Interviewer: What chemical problem does this site pose for a binder?

Designer: It asks for several things at once. The target is shikimate kinase from Marinilabiliaceae, an enzyme on the pathway to aromatic amino acids. The surface in question combines a strand whose backbone can pair with another strand, a greasy patch beside it, and charged side chains of both signs around them. A binder has to cover the grease, satisfy the backbone and keep its own charges away from matching ones. The structures here are computed models, and whether an edit helps, hurts or changes nothing is also a computed judgement, not a measurement. Whether any of these designs really binds is unknown.

Interviewer: Here are the two chains, each numbered from its first residue.
Target: MKQPIYLIGFMGSGKTTFGKLLAKALNYEFIDLDHFIEKEQQATISELFEKYGEEGFRDLEKKAIKSTSHLRNHVIATGGGAPCFFDNMDIMNGLGTTIYLKLEPEALAGRLLPGMSHRPLIAGKSPSELLFFIETKLAERAPFYEKAKLIVDSSGLTPEDTVRIVLKALG
Starting binder, 68 residues: DDDDIFFLPMPPDDDGRRFLMAMIKRSPDGQPILILITRDRDGRIRIEVVPLSDREARLFRRLFRRFQ

The predicted pose of the binder on its target:
């Protein structure tokens, strides 16, 4: 029986692409925790924030993390904020393997620029404003992300190469 | 042609960091890169990527082969 694998990282770190490739390589299922919450609650993340506030949403998020304890052979991508609240990193580290997909702010900015208009938090920012936002937000979040069991700097690697290297590190 | 994998049997350094494995390969744009897999004092595994010159890549391959 294989414990869950939790993917940790900032928006633009490639958790979905990497997660799907990793799951395929392991013959595991892939789920996105935010989509899981939306399906359970029959509402979007935005609607849940509006209805319950941040504290209420983070309570739902913690419950969702705990509910994954029974999953086997799963790769679970978490939202960028999920590791940063309550004892969620400790919970995930107790339930399975956590993998932080680490990128420098400049690399994250480069990945986010092409799709910027589709992301409300960053839409309309200049490139320098985007970099400053990333630097600031990542500095706040990195202490939580760095609690992961496996920390992967994938700068200059393809997603496929990153999967191969992670598999060697896990074996 | 340059995807060499080296297991590193060295003891932990002064900060408790243990070097477990190194890989030397080329990125898609031809850049030689060193990939290091280490374990820190707290047991966390880190994968780090360091760009290399062609000369550095040759030197690291020679160094790491001595541990095999």
């Amino acid at each position: 029986m294989k414990q869950p694998i939790y993917l940790i990282g900032f928006m633009g770190s490639g958790k979905t692409t990497f997660g799907k490739l990793l799951a395929k390589a392991l013959n595991y299922e892939f789920i996105d925790l935010d989509h899981f919450i939306e399906k359970e609650q029959q509402a979007t993340i935005s609607e849940l924030f509006e209805k319950y506030g941040e504290e209420g949403f983070r309570d739902l998020e913690k419950k969702a993390i705990k509910s994954t304890s029974h999953l086997r052979n799963h790769v679970i991508a978490t939202g960028g904020g999920a590791p940063c609240f309550f004892d969620n990193m400790d919970i995930m580290n107790g339930l399975g393997t956590t993998i932080y997909l680490k990128l420098e702010p400049e690399a994250l900015a480069g990945r986010l620029l092409p799709g910027m208009s589709h992301r409300p938090l960053i839409a309309g920012k200049s490139p320098s404003e985007l970099l400053f936002f990333i630097e600031t937000k990542l500095a706040e979040r990195a202490p939580f992300y760095e609690k992961a069991k496996l920390i992967v700097d994938s700068s200059g690697l393809t997603p496929e190469d990153t999967v191969r290297i992670v598999l060697k590190a896990l074996g | 042609d340059d995807d060499d994998i080296f297991f590193l049997p060295m003891p932990p350094d002064d900060d408790g960091r243990r070097f477990l494995m190194a890989m030397i390969k080329r990125s898609p744009d031809g850049q030689p890169i060193l990939i290091l897999i280490t374990r820190d004092r707290d047991g966390r595994i880190r994968i780090e990527v360091v760009p290399l010159s062609d000369r550095e890549a040759r030197l690291f391959r020679r160094l790491f082969r001595r541990f095999q």
Where do they meet?

Designer: Mostly along the binder's strand 4. Its Ile45 and Ile47 pair backbone to backbone with the target's strand around Leu150 to Asp153, and Ile47 also covers the target's Ile165 and Val166. Strands 1 to 3 add contacts to the target helix that carries Asp161, Ile165, Lys168 and Ala169. The starting design is the first running best.

Interviewer: The first candidate has three edits: Lys25→Met, Ile45→Tyr and Glu48→Lys. Lys25, on strand 2, forms a salt bridge with the target's Asp161. Ile45 pairs with the backbone of the target's Lys149 and Ile151 and touches Leu150, while Glu48 only grazes Asp153. Will the three together let the binder engage the target more strongly?

Designer: No, much less strongly, by prediction, so the running best stays. The model no longer places the binder with any confidence, which leaves no new contacts to read. Losing the positive charge opposite Asp161 may contribute, but the three edits can't be separated.

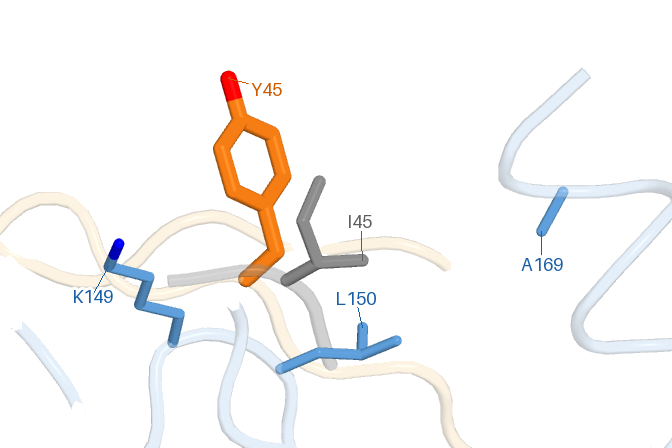
Close-up of Ile45→Tyr, with the old side chain in gray, the new one in orange and the target's Lys149, Leu150 and Ala169 in blue. These views use one predicted model apiece and draw its polar contacts as dashes; the text follows the consensus of the predictions, so the two can differ.

Interviewer: Next, from the same running best, come Lys25→Arg, Ile37→Met and Ile47→Thr. Lys25 has its salt bridge with the target's Asp161, and Ile37, on strand 3, rests against Ala169. Ile47 touches Leu150, Val152, Ile165 and Val166 and pairs with the backbone of Ile151 and Asp153. What does this set do to affinity for the target?

Designer: It reduces it sharply, according to the prediction, and the edits are not carried forward. Again the binder has no reliable placement. Arginine keeps the positive charge at 25, so the likelier suspect is threonine at 47, smaller and more polar than isoleucine in a greasy spot. That is an inference, since nothing here tests it alone.

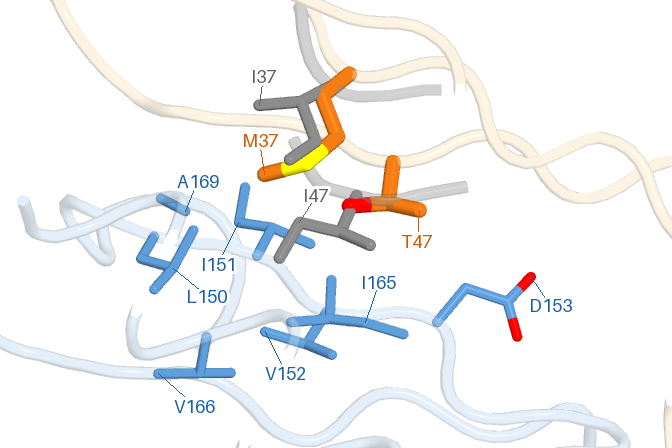
Close-up of Ile47→Thr and Ile37→Met, laid onto the earlier design's pose, with the target's Leu150, Ile151, Val152, Asp153, Ile165, Val166 and Ala169.

Interviewer: Now a single edit, Arg44→Lys, at the start of strand 4. The arginine side chain hydrogen-bonds to the backbone of the target's Glu146. Would you keep the Arg44→Lys variant or drop it?

Designer: Either way; predicted binding hardly shifts, so the running best stays as it is. Lys44 makes the same hydrogen bond and also touches the target's Ile151, while the binder's Ile47 gains Ala169. The preserved hydrogen bond probably explains the tie.

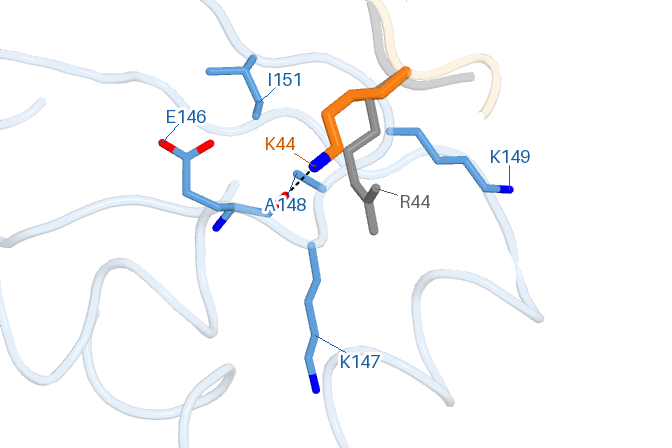
Close-up of Arg44→Lys beside the target's Glu146, Lys147, Ala148, Lys149 and Ile151.

Interviewer: Met21→Val is on strand 2, where the methionine lies against the target's Lys168. Will this edit let the binder engage the target more strongly?

Designer: No, less strongly, the model predicts, and Met21 stays. Val21 has no lasting contact with the target. Valine is shorter than methionine, so it probably can't reach Lys168.

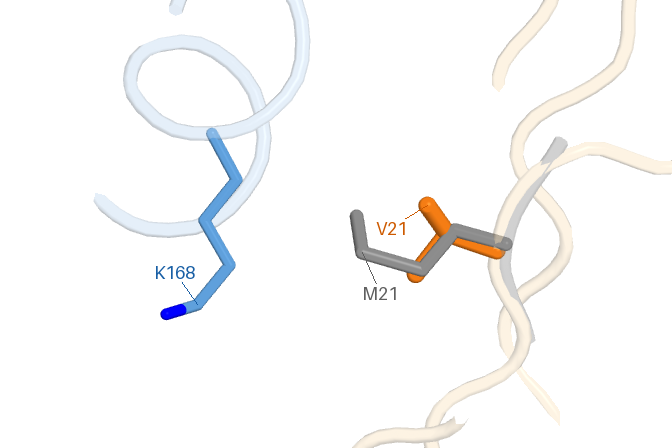
Close-up of Met21→Val beside the target's Lys168.

Interviewer: The next candidate pairs Arg44→Gln with Ile45→Leu. Arg44 holds the backbone of the target's Glu146; Ile45 pairs with the backbone of Lys149 and Ile151 and touches Leu150. What do the two edits do to affinity?

Designer: They raise it, by prediction, and this candidate becomes the running best. The Gln44 side chain hydrogen-bonds to the backbone of both Glu146 and Ala148 and touches Ile151. Leu45 keeps everything Ile45 had. Ile47 gains Ala169, while Pro28 loses its contact with Thr158. The extra hydrogen bond is a plausible reason, though the edits arrive together and neither can claim the gain.

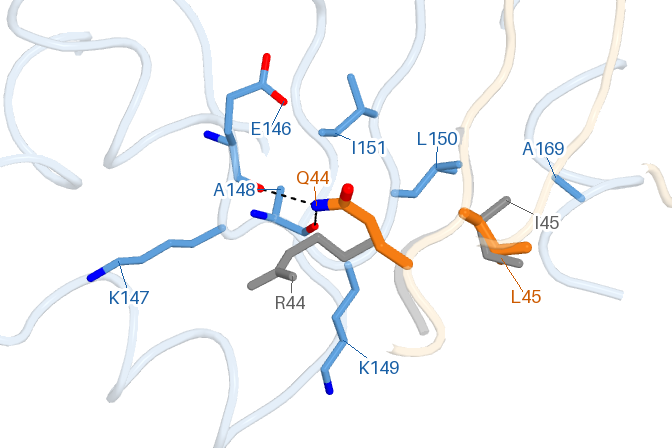
Close-up of Arg44→Gln and Ile45→Leu with the target's Glu146, Lys147, Ala148, Lys149, Leu150, Ile151 and Ala169.

Interviewer: Starting from that design, Gln44→Met replaces the side chain that now bonds to the backbone of Glu146 and Ala148 and touches Ile151. Keep it or drop it?

Designer: Drop it; predicted binding suffers badly. Met44 rests on the target's Glu146 and makes neither hydrogen bond. Methionine's side chain is a poor hydrogen-bonding partner, so those backbone groups are probably left unsatisfied. Arginine, lysine and glutamine all make at least one of these bonds.

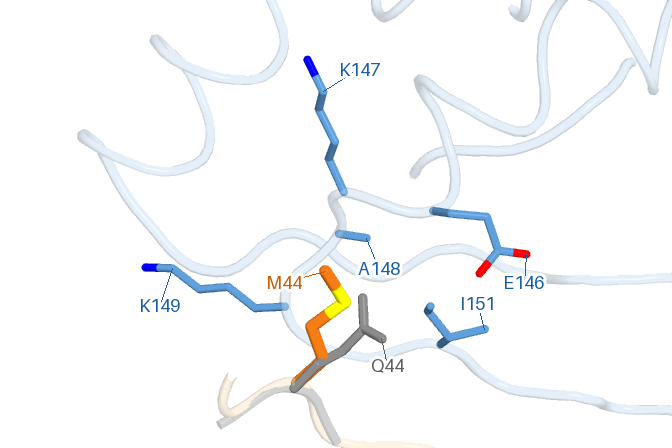
Close-up of Gln44→Met beside the target's Glu146, Lys147, Ala148, Lys149 and Ile151.

Interviewer: Gln44→Trp comes with Arg46→Leu. Gln44 has the contacts just described. Arg46, also on strand 4, forms a salt bridge with the target's Glu146 and touches Ile151, but sits near the like charge of Lys102. Does the binder now engage the target more strongly?

Designer: No, far less strongly in the prediction, so the running best is unchanged. No dependable placement emerges. Tryptophan is bulky and can't easily replace both of glutamine's hydrogen bonds, which may be the trouble, but the leucine changes at the same time.

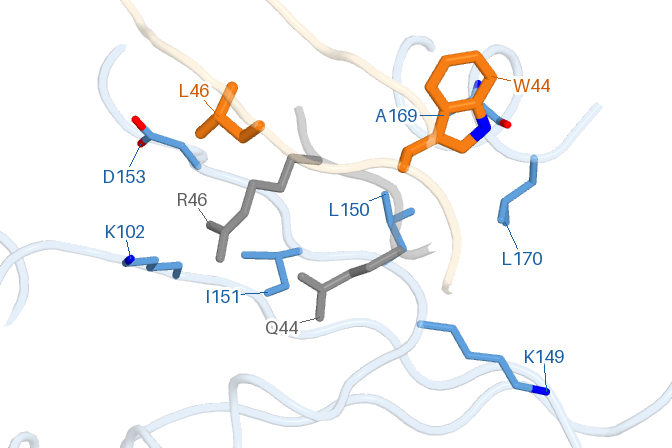
Close-up of Arg46→Leu and Gln44→Trp, laid onto the earlier design's pose, with the target's Lys102, Lys149, Leu150, Ile151, Asp153, Ala169 and Leu170.

Interviewer: Arg46→Glu stands alone and reverses the charge at that position. The arginine has its salt bridge with the target's Glu146, its contact with Ile151 and its awkward neighbor Lys102. A basic question: what does this do to affinity?

Designer: It lowers it a great deal, the prediction says, and Arg46 remains. The binder settles in a different pose, where Glu46 touches and hydrogen-bonds to the target's Thr16. In the old pose, glutamate would face Glu146, and repulsion between the two negative charges likely disfavors it.

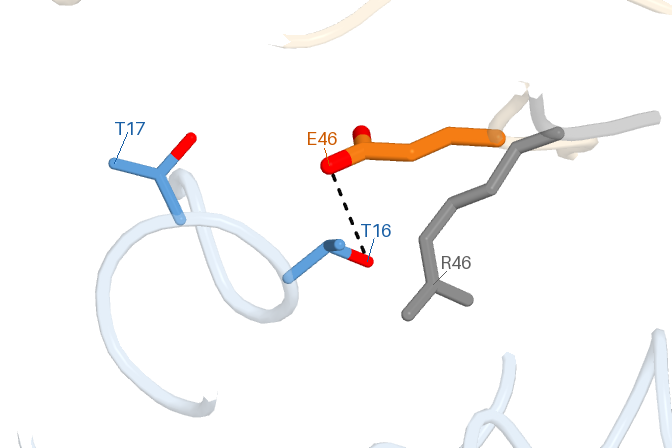
Close-up of Arg46→Glu near the target's Thr16 and Thr17, with the old binder laid onto the new pose.

Interviewer: Three edits together: Ile5→His, Ile33→Val and Ile47→Val. Ile5, on strand 1, just brushes the target's Lys168, and Ile33, on strand 3, has only slight contact with Gly156 and Leu157. Ile47 covers Leu150, Val152, Ile165, Val166 and Ala169 and pairs with the backbone of Ile151 and Asp153. Would you keep this variant?

Designer: No, drop it; binding is predicted to fall steeply. The model can't fix the binder's position. Valine at 47 stays greasy but is smaller, so it may fill the patch less well. Histidine at 5 could matter too, and the set doesn't say which edit does the damage.

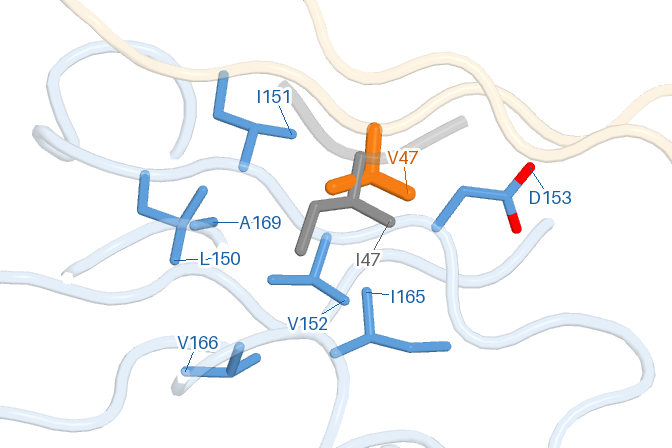
Close-up of Ile47→Val, laid onto the earlier design's pose, with the target's Leu150, Ile151, Val152, Asp153, Ile165, Val166 and Ala169.

Interviewer: Ile5→Val and Arg46→Phe come next. Ile5 has its faint contact with Lys168, and Arg46 its salt bridge with Glu146, its touch on Ile151 and its like-charged neighbor Lys102. Will the pair strengthen the binder's hold?

Designer: No, the predicted hold is about as strong, so neither edit is carried forward. Val5 has no lasting contact. Phe46 keeps Ile151 but gives up the salt bridge, and Met23 gains Lys168. Phenylalanine also takes a positive charge away from Lys102, which may offset the lost salt bridge.

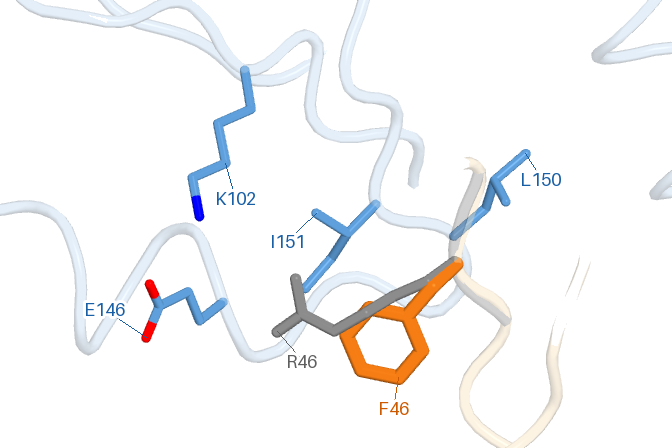
Close-up of Arg46→Phe beside the target's Lys102, Glu146, Leu150 and Ile151.

Interviewer: Leu45→Asp is a single edit in the middle of strand 4. The leucine touches the target's Leu150, and its backbone pairs with Lys149 and Ile151. How does affinity respond?

Designer: It drops heavily, by prediction, and Leu45 stays. The binder's placement is no longer trustworthy. The likely reason is that aspartate puts a negative charge where a greasy side chain met Leu150.

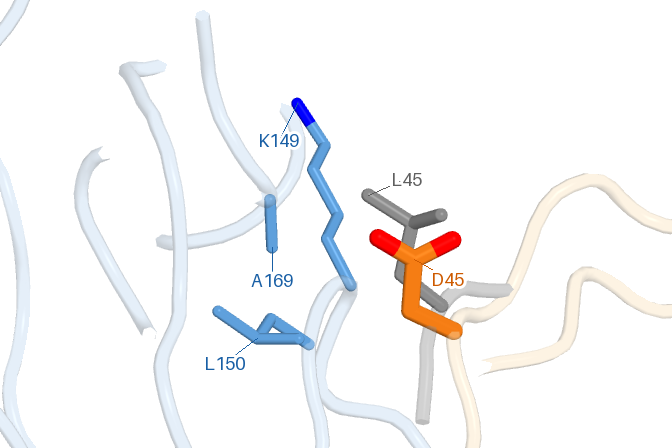
Close-up of Leu45→Asp, laid onto the earlier design's pose, with the target's Lys149, Leu150 and Ala169.

Interviewer: Pro28→Thr is in the loop after strand 2. The proline makes only light contact with the target's Gly156 and Thr158. Keep the edit or drop it?

Designer: Keep it; binding is predicted to improve, and Thr28 joins the running best. The backbone of Thr28 now pairs with that of Gly156, and neighboring Ser27 touches Gly156 as well. Val49 trades Leu157 for Asp153. The new backbone hydrogen bond is the likely source of the gain, as proline is poorly suited to backbone pairing.

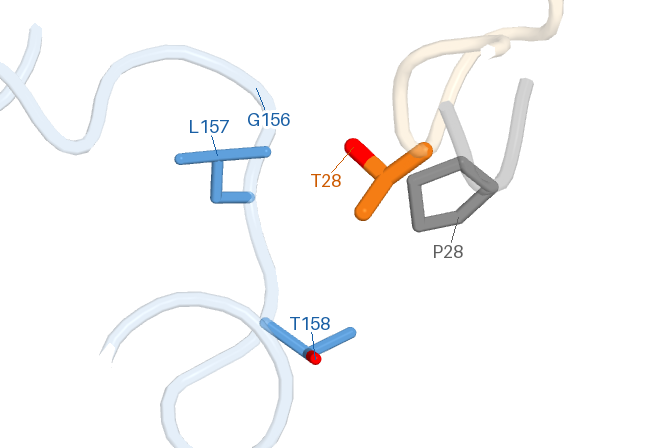
Close-up of Pro28→Thr beside the target's Gly156, Leu157 and Thr158.

Interviewer: Now Asp3→Glu, Ser27→Gly and Arg58→Pro. Asp3, in the leading loop, and Arg58, in helix 1, have no steady contact with the target, while Ser27 rests on Gly156. Does this set make for stronger engagement?

Designer: No, about equal in the prediction, and the running best stands. Glu3 forms a salt bridge with the target's Arg164, Gly27 barely meets Gly156, and Pro58 touches nothing. Met23 gains Lys168, and Thr28 now also packs against Gly156. Perhaps the new salt bridge balances the weaker contact at 27.

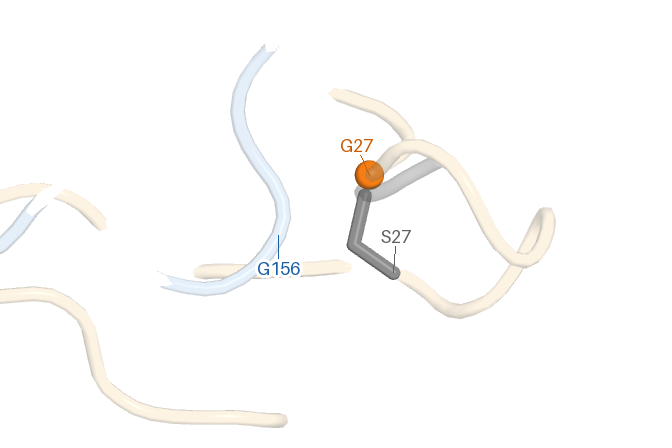
Close-up of Ser27→Gly beside the target's Gly156.

Interviewer: Leu45→Ile returns to the starting residue, this time with Arg46→Ser. Leu45 touches Leu150 and pairs with the backbone of Lys149 and Ile151. Arg46 has its salt bridge with Glu146, its contact with Ile151 and Lys102 close by. What happens to affinity?

Designer: It falls by a wide margin, the model predicts, so both edits are left out. The pose is too uncertain to read. Isoleucine serves at 45 in the starting design, which shifts suspicion to serine, too short to replace arginine's contacts. The pair can't prove it.

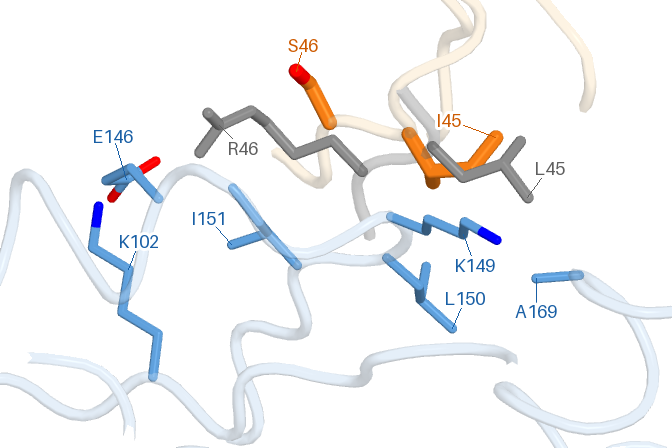
Close-up of Arg46→Ser and Leu45→Ile, laid onto the earlier design's pose, with the target's Lys102, Glu146, Lys149, Leu150, Ile151 and Ala169.

Interviewer: Asp3→Glu and Arg58→Pro reappear, now with Met10→Thr. In the running best, none of the three old residues steadily touches the target. Would you keep this variant or drop it?

Designer: Either way; predicted binding doesn't shift noticeably, and the running best is kept. Glu3 again forms its salt bridge with the target's Arg164, while Thr10 and Pro58 make no steady contact. A salt bridge at the edge may simply add little.

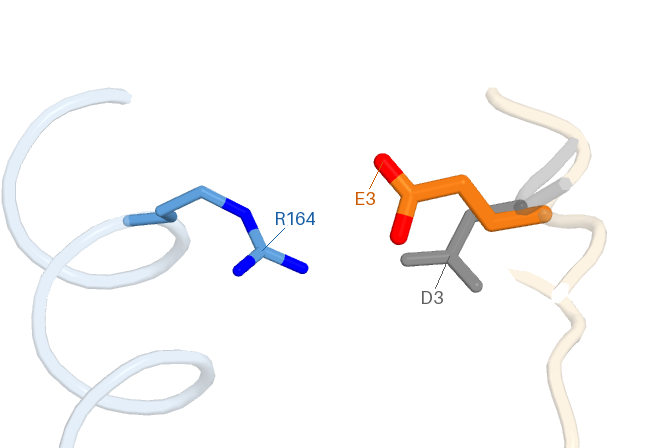
Close-up of Asp3→Glu beside the target's Arg164.

Interviewer: Ile35→Val, Asp40→Met and Phe67→Leu form the next set. Ile35, on strand 3, touches the target's Leu157 and Ile165. Asp40, at the same strand, and Phe67, in helix 1, have no steady contact. Can the binder engage the target more strongly this way?

Designer: Yes, more strongly, by prediction, and all three edits enter the running best. Val35 keeps Ile165 but not Leu157, which Lys25 now touches. Met40 and Leu67 still make no steady contact, and Arg46 loses its salt bridge with Glu146. The contacts don't explain the improvement, and no single edit can be credited.

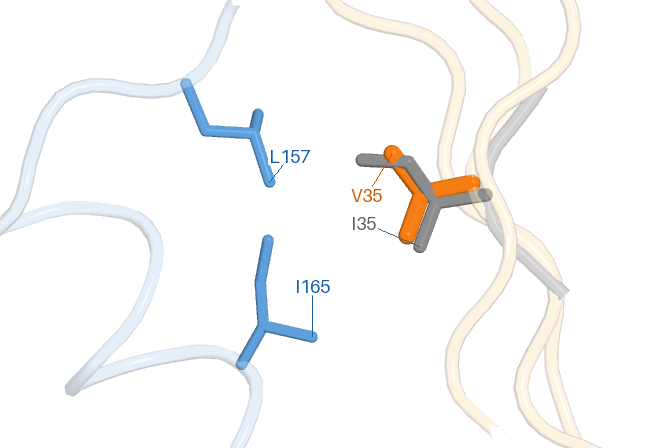
Close-up of Ile35→Val beside the target's Leu157 and Ile165.

Interviewer: Lys25→Thr is tried alone. The lysine has its salt bridge with the target's Asp161 and now touches Leu157. What does the edit do to affinity?

Designer: It leaves it roughly alone, in the prediction, so Lys25 stays. Thr25 hydrogen-bonds to Asp161. Elsewhere, Asp4 gains a salt bridge with Arg164, Met23 touches Asp161 and Val35 touches Leu157, while Ile47 loses Ala169 and Val49 loses Asp153. The polar link to Asp161 survives in another form, which may be why little changes.

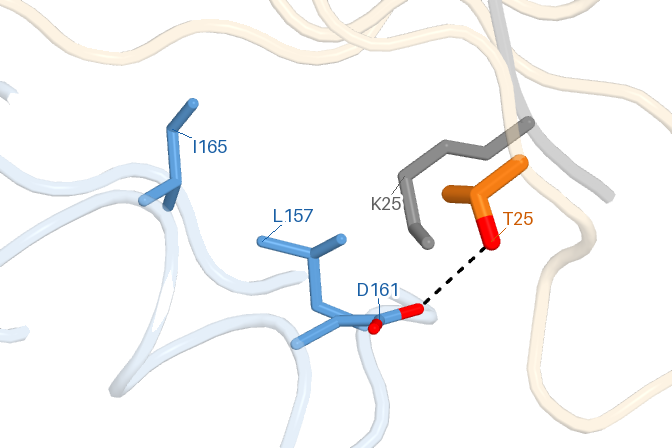
Close-up of Lys25→Thr beside the target's Leu157, Asp161 and Ile165.

Interviewer: Val49→Thr, at the far end of strand 4, comes with Leu63→Phe in helix 1. Val49 touches the target's Asp153, and Leu63 has no steady contact. Keep or drop?

Designer: Either way; predicted binding stays about level, and the running best is unchanged. Thr49 touches Asp153 and Leu157 and hydrogen-bonds to Asp153. Phe63 still makes no steady contact, and Lys25 loses Leu157. That loss may offset what threonine gains.

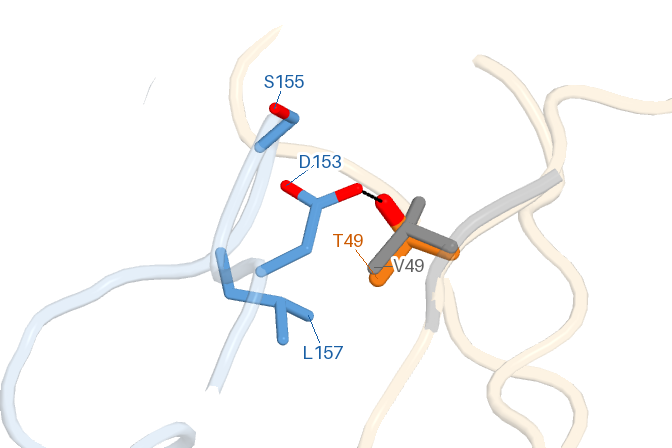
Close-up of Val49→Thr beside the target's Asp153, Ser155 and Leu157.

Interviewer: Ile33→His is on strand 3, where the isoleucine only skims the target's Ser155 and Leu157. Is engagement stronger with histidine there?

Designer: No, weaker, the prediction says, and Ile33 stays. His33 just grazes Ser155 and Gly156. Around it, Thr28 loses its backbone bond with Gly156, Ser27 loses Gly156, and Lys25 leaves Leu157 and sits near the like charge of Arg164. Val49 does gain Leu157. The lost hydrogen bond and the new repulsion probably outweigh that.

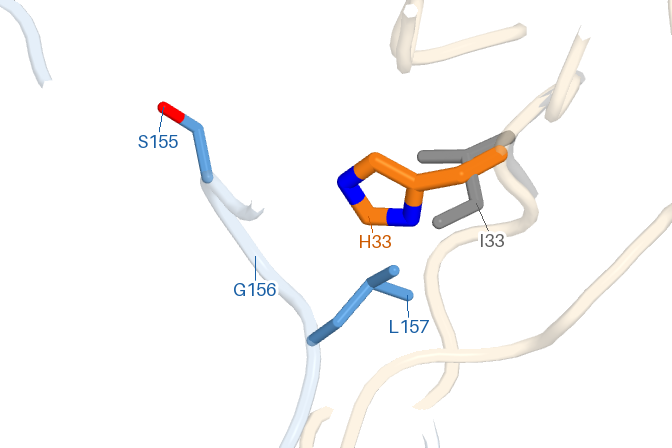
Close-up of Ile33→His beside the target's Ser155, Gly156 and Leu157.

Interviewer: Which design stands at the end?

Designer: The one carrying Arg44→Gln, Ile45→Leu, Pro28→Thr, Ile35→Val, Asp40→Met and Phe67→Leu. It is predicted to bind far better than the starting design, with a confidently modelled interface.
Final binder: DDDDIFFLPMPPDDDGRRFLMAMIKRSTDGQPILVLITRMRDGQLRIEVVPLSDREARLFRRLFRRLQ

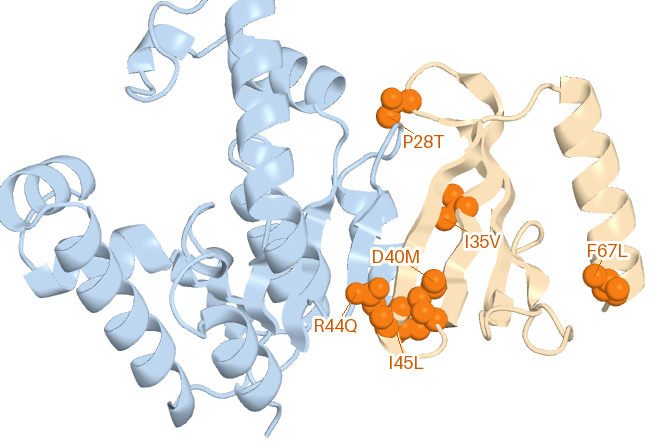
The whole final complex, with the target in pale blue, the binder in pale orange and the side chains that differ from the start as orange spheres.

Interviewer: What does this target want from a binder?

Designer: The predictions favor a strand 4 that pairs with the target's 149 to 153 stretch. Position 44 needs a polar side chain that reaches the backbone of Glu146, and ideally Ala148 too: arginine, lysine and glutamine all do, while methionine alone fails badly. Position 45 wants a greasy residue, isoleucine or leucine, and not aspartate. Position 46 tolerates arginine or phenylalanine, so the salt bridge with Glu146 looks dispensable, but a negative charge is to be avoided. Isoleucine at 47 covers the most grease and is best left alone, though its replacements were only tried alongside other edits.

Around that core, position 21 favors methionine's length against Lys168, and position 28 favors threonine over proline, with its backbone bond to Gly156. Position 25 suits lysine, and threonine does about as well, since both engage Asp161. Position 33 prefers isoleucine to histidine. Valine at 35 belongs to a helpful set, but its own share is unknown. An added salt bridge to Arg164 from position 3 brings no clear predicted gain, so the effort is better spent on strand 4 and the contact with Gly156.